Mutational analysis of a nanobody against a putative periplasmic protein

The target was a putative periplasmic protein from Enterobacteriaceae, possibly a single domain of it. The site comprised a helix, a short loop and the following strand. All structures, and all judgments of whether a mutation helped, harmed or preserved binding, were computed rather than measured.

Target sequence: MAAPLAFSVSAQPLTDVEYISVSAVSATPSMLEDAIARLAQSKQASSWKITSMRIDNTGYATAILYK

Starting nanobody (VHH): EVQLLESGGGEVQPGGSLRLSCAASGFTFSRNVMSWYRQAPGKQREWVSTIDRGGNTNYAESVKGRFTISRDNAKNTLYLQMSSLRAEDTAVYYCAAALFSSGGLGGEIYWGQGTLVTVKP

Folding the sequences together gives this model.
């Protein structure tokens, strides 16, 4: 992969919530958590909750953003 | 009660420097991701810089090499050192905190009220 942190975003339309996912090569749990927090800030969410996380050669996580 | 209070804004000539501060209270400062955002008149709020829990810093391309984000966990204060200021840097600058819950599985986002930076021609 070209970058150590590559993020993909998947959103489903629900009132006041957005579902996202992030993935990155060689990511640590805290890197994924921090990336989700930055996405929540950039999307002007008020809070977030991580719904899944997996750390192998490629880390990935899913989260709910509450707006 | 979580509070973020920005200060250090003001008027400055092009090429000048300012240091913004964000005093934080009501939470454990070291367990969060801190960011600076800015909003120029008539524009959307834009990301400027972030410092994560491990101290890693990231910057918007438009400010790389001119701005430096830092934090002092003992003083619960976030800083933005701005140099080589340009007219396009004129904006209200906001401090933002992403506060993680125990375990890091979620969190809340808080914003300060902003401090105005004006770069005069």

Numbering is sequential along each chain and follows no antibody scheme. Initially, the binder's CDR1, CDR2 and framework faced the target helix, while CDR3 paired with the strand through backbone hydrogen bonds. Each variant was made from the best design so far, called the parent.

The first variant carried L105->I in CDR3, where the leucine shared a backbone hydrogen bond with target I50. It was predicted to bind worse. The bond persisted, so the contacts did not explain the loss, although branching nearer the backbone may have suited the loop less well.

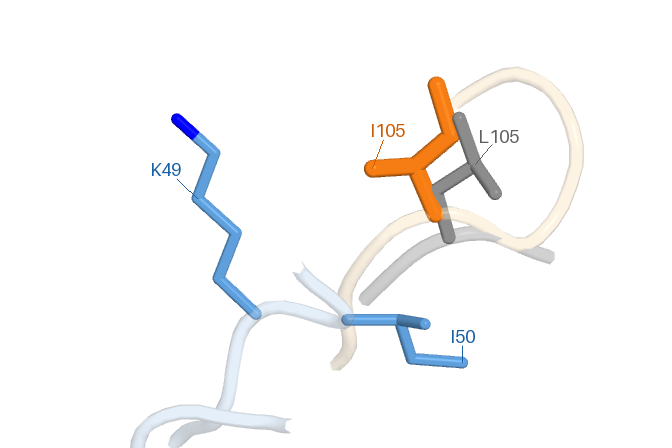
Binder L105->I is shown beside target K49 and I50, with the old side chain gray, the new one orange and target residues blue. The close-ups each come from a single predicted structure, whose polar contacts are dashed; the text goes by what most predictions agree on, which may be fewer bonds.

N58->Y replaced a CDR2 asparagine that only grazed target R38. The mutation was computed to be favorable and was carried forward. The tyrosine made no lasting target contact, and although binder V33 gained packing against target A37, the cause of the improvement remained unclear.

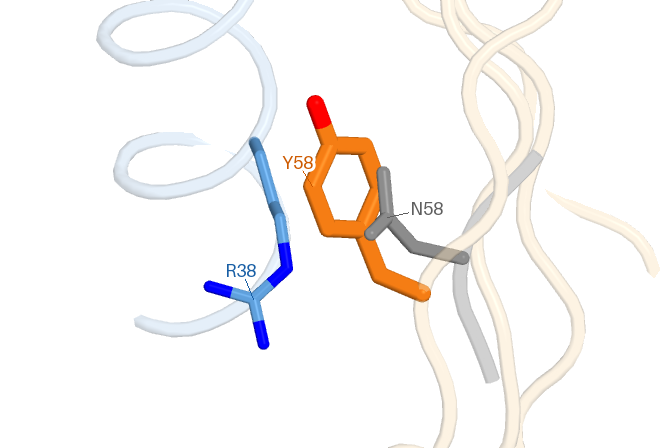
Binder N58->Y is shown with target R38.

Y58->D then replaced that tyrosine, together with R53->S in CDR2. The arginine had formed salt bridges with target E33 and D34 and a hydrogen bond to the target S30 backbone. The predicted effect was positive, and this variant became the parent. Binder D58 formed a salt bridge with target R38, binder S53 hydrogen-bonded to target D34, and framework contacts around target Q41 were rearranged. The new charge pair may have outweighed those lost, but neither mutation was tested alone.

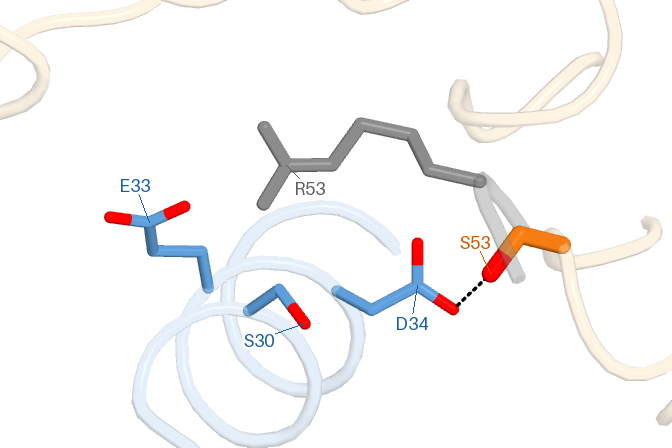
Binder R53->S is shown with target S30, E33 and D34.

G54->D and G104->K altered two glycines, the first lightly touching target D34 and the second target E33 and I50. This variant was predicted to bind far worse. Binder K104 gained a salt bridge with target E33, but binder D54 lay close to target D34, which lost its hydrogen bond to the binder S53 backbone. Repulsion between the aspartates was a plausible contributor.

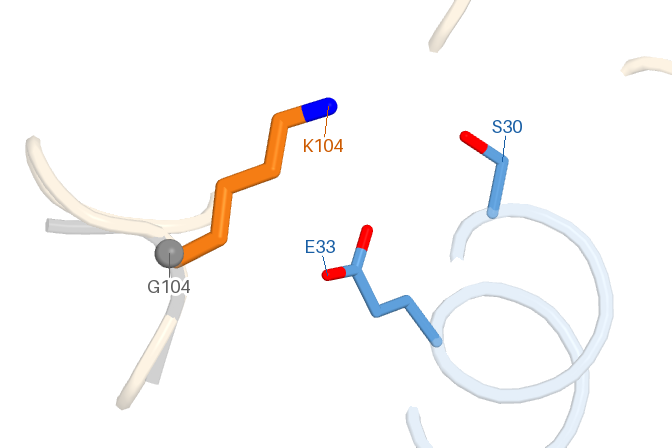
Binder G104->K is shown with target S30 and E33.

V33->N changed a CDR1 valine resting against target D34 and A37. It came with G104->Q and G106->P, at glycines that brushed target E33 and I50, and W48 and K49, respectively. The combination was computed to be strongly unfavorable. No reliable complex emerged, so lost nonpolar packing and a constrained CDR3 were only possible explanations.

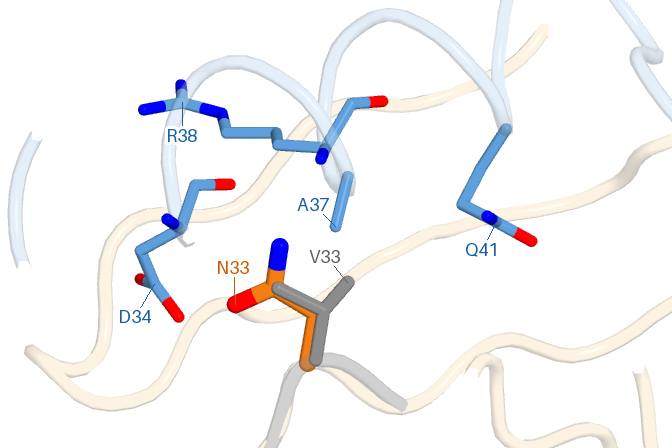
Binder V33->N, overlaid on the parent's pose, is shown with target D34, A37, R38 and Q41.

T50->K replaced a CDR2 threonine packed against target R38 and Q41. Its predicted effect was strongly negative, and the binder could not be placed with confidence. A long, positive side chain probably crowded this position and repelled target R38.

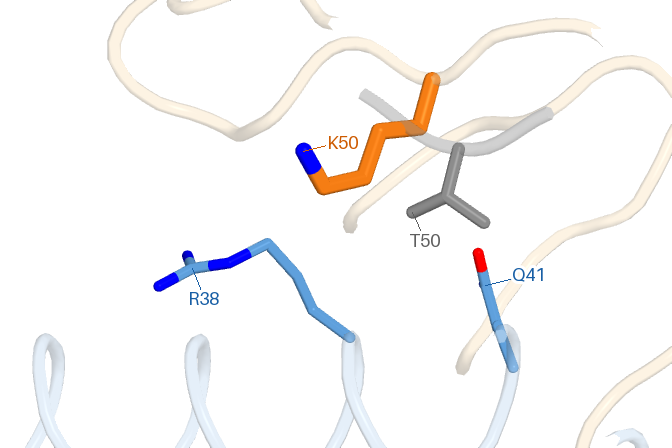
Binder T50->K is shown with target R38 and Q41.

Another variant combined S53->R, G103->S and I109->V. The serine had hydrogen-bonded to target D34, the glycine had no stable contact, and the isoleucine lay against target Q41, S46 and W48. It was predicted to bind better, and all three mutations were kept. Binder R53 regained its bonds to target S30, E33 and D34, while binder S103 made no persistent contact. Binder V109 packed only against target S46 and retained their backbone hydrogen bond. Binder D52, N56 and Y37 also gained packing on target D34, R38 and Q44, respectively. Having salt bridges from both binder R53 and D58 was a likely advantage, though it was not isolated.

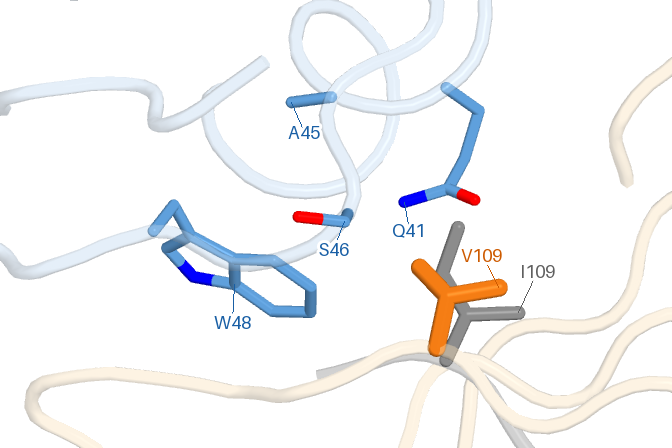
Binder I109->V is shown with target Q41, A45, S46 and W48.

D58->Q, A98->M and G106->T changed, respectively, the partner of target R38, an alanine against target W48 and a glycine skimming the target strand. Together they were computed to be highly unfavorable. Without a dependable pose, the cause could only be guessed: a lost charge pair, crowding near the strand, or both.

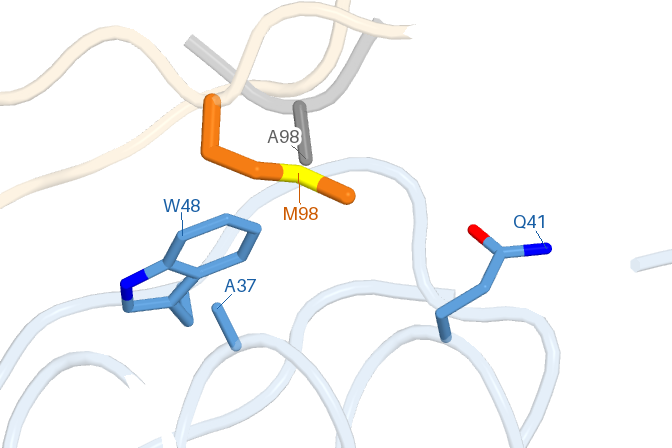
Binder A98->M is shown with target A37, Q41 and W48.

G54->H was combined with G107->V and E108->F. In the parent, the first glycine grazed target D34, the second paired with the target W48 backbone, and the glutamate lay against target S47. The variant was predicted to bind much worse. Yet the histidine contacted target S30, M31 and D34, the valine added packing on target W48, and the phenylalanine stayed against target S47. Binder Y37 and R45 lost contacts at target Q41 and Q44, suggesting that the added bulk shifted the framework.

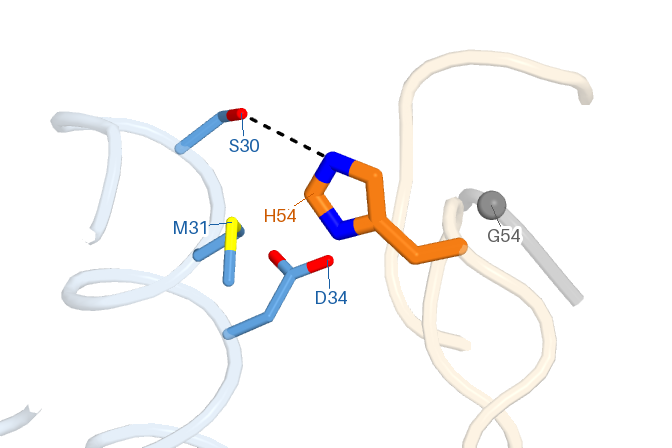
Binder G54->H is shown with target S30, M31 and D34.

V109->Y enlarged the CDR3 residue paired with target S46. The predicted effect was large and negative, with no trustworthy pose. Since isoleucine and valine had both been accommodated, the aromatic ring was probably too bulky.

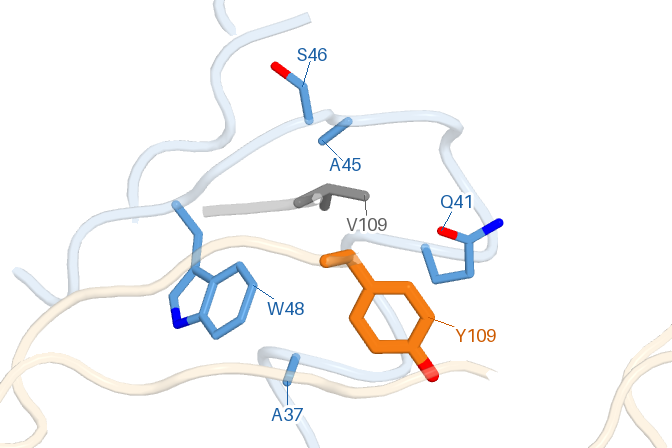
Binder V109->Y is shown with target A37, Q41, A45, S46 and W48.

L99->K placed a charge at a CDR3 position in marginal contact with target W48. The mutation was computed to be roughly neutral, and the parent was retained. The lysine's contact was equally marginal, though binder A98 gained packing on target Q41. This side chain probably pointed away from the interface.

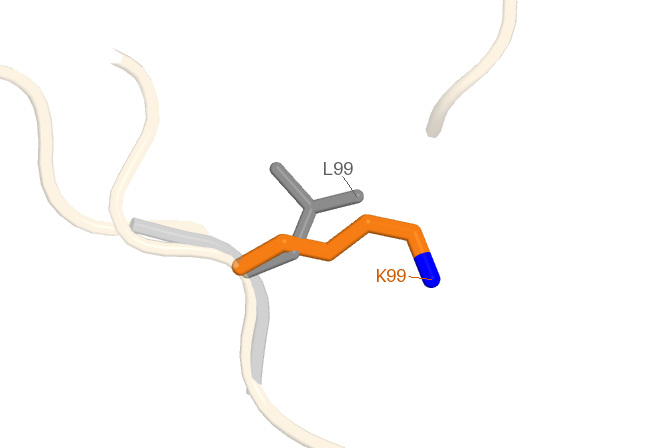
Binder L99->K is shown, with no target residue near enough to draw.

L99->F changed the same peripheral leucine, alongside T50->K and D58->T. The threonine had packed against target R38 and Q41, and the aspartate had formed a salt bridge with that arginine. Binding was predicted to be far worse, and no credible complex was obtained. T50->K had been similarly damaging alone and could have sufficed, leaving the other mutations' effects unresolved.

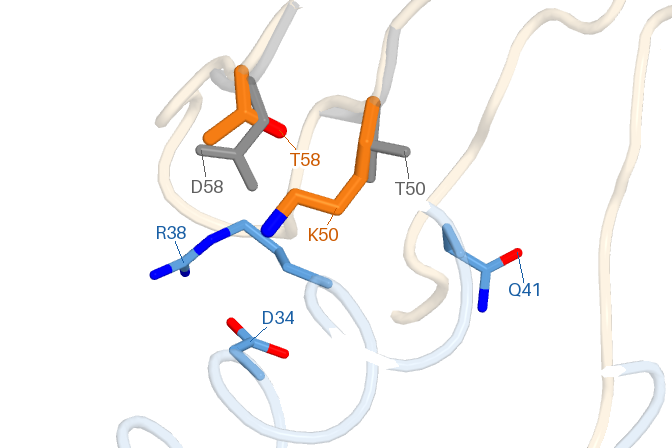
Binder T50->K and D58->T, overlaid on the parent's pose, are shown with target D34, R38 and Q41.

N56->W replaced a CDR2 asparagine lying against target R38. It was computed to be unfavorable. The tryptophan found no steady partner, and the binder R45 backbone lost its hydrogen bond to target Q44. The large ring apparently could not reproduce the smaller residue's fit.

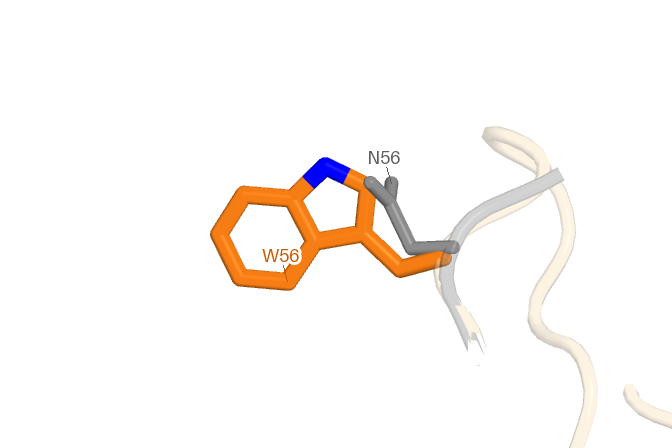
Binder N56->W is shown with the parent overlaid on the new pose and no target residue near enough to draw.

G104->I, G107->L and E108->D were introduced together in CDR3. The original residues had, in order, brushed target E33 and I50, paired with target W48 and rested on target S47. The predicted effect was strongly negative, and the binding mode was uncertain. Replacing the glycines with bulky residues may have disturbed strand pairing.

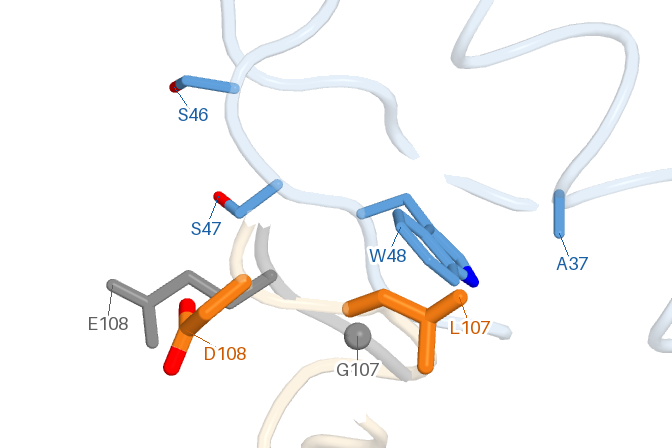
Binder G107->L and E108->D, overlaid on the parent's pose, are shown with target A37, S46, S47 and W48.

G107->L, at the glycine paired with target W48, was also combined with D52->N. That CDR2 aspartate sat near the like-charged target D34 but formed a salt bridge with target R38. The variant was predicted to bind far worse and lacked a reliable pose. Any relief of repulsion was presumably outweighed by the lost salt bridge, the leucine's bulk, or both.

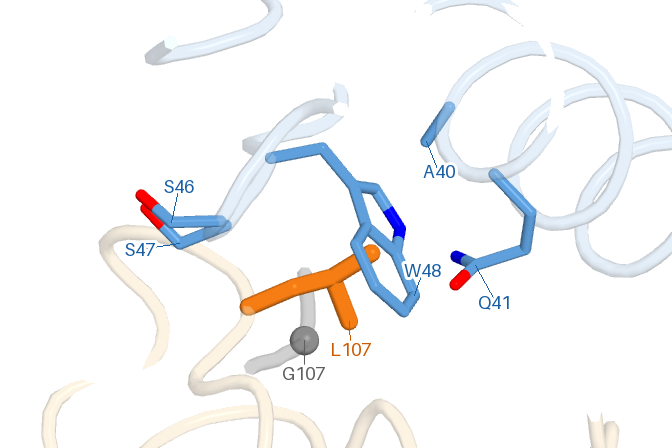
Binder G107->L, overlaid on the parent's pose, is shown with target A40, Q41, S46, S47 and W48.

A98->W replaced the CDR3 alanine that contacted target W48. It was computed to be highly unfavorable, leaving no well-defined complex. A space that suited a methyl group probably could not hold an indole ring.

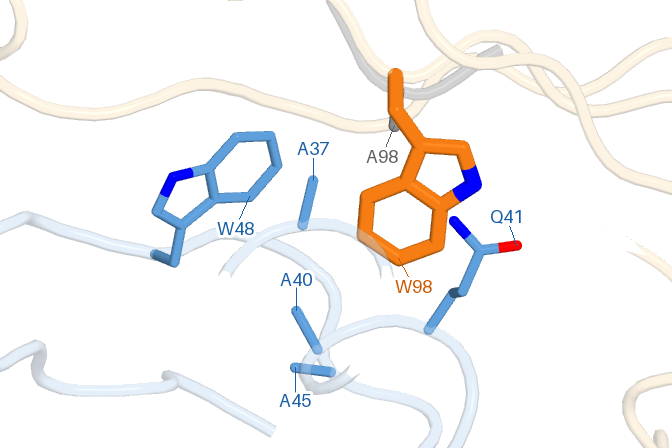
Binder A98->W is shown with target A37, A40, Q41, A45 and W48.

The best design came from the seventh variant and differed from the start by N58->D, G103->S and I109->V. It was predicted to bind far better than the starting nanobody, with a confidently modelled interface.

Final sequence: EVQLLESGGGEVQPGGSLRLSCAASGFTFSRNVMSWYRQAPGKQREWVSTIDRGGNTDYAESVKGRFTISRDNAKNTLYLQMSSLRAEDTAVYYCAAALFSSSGLGGEVYWGQGTLVTVKP

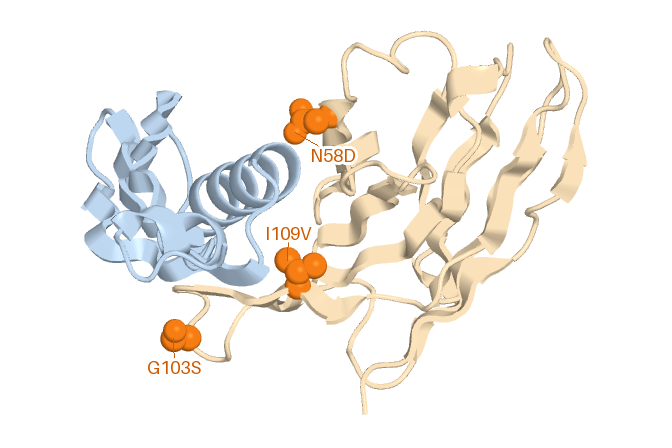
The final complex is shown with the target pale blue, the binder pale orange and side chains differing from the start as orange spheres.

Along the target helix, the predictions favored complementary charges: binder D52 and D58 beside target R38, and binder R53 facing target E33 and D34, although serine was also accommodated at position 53. Compact polar residues at binder positions 50 and 56 completed the packing around target R38. Binder Y37, R45 and W47 held the helix end and loop, and binder F100 bridged helix and strand, though none of these four was varied.

Along the target strand, the predictions favored backbone pairing through binder L105, G107 and an aliphatic residue at 109, with a small side chain at 98. They argued against lysine at binder position 50, isoleucine at 105 and large aromatics at 56, 98 or 109. Binder glycines 54, 104, 106 and 107 also seemed best preserved, although they were only replaced in combination with other mutations.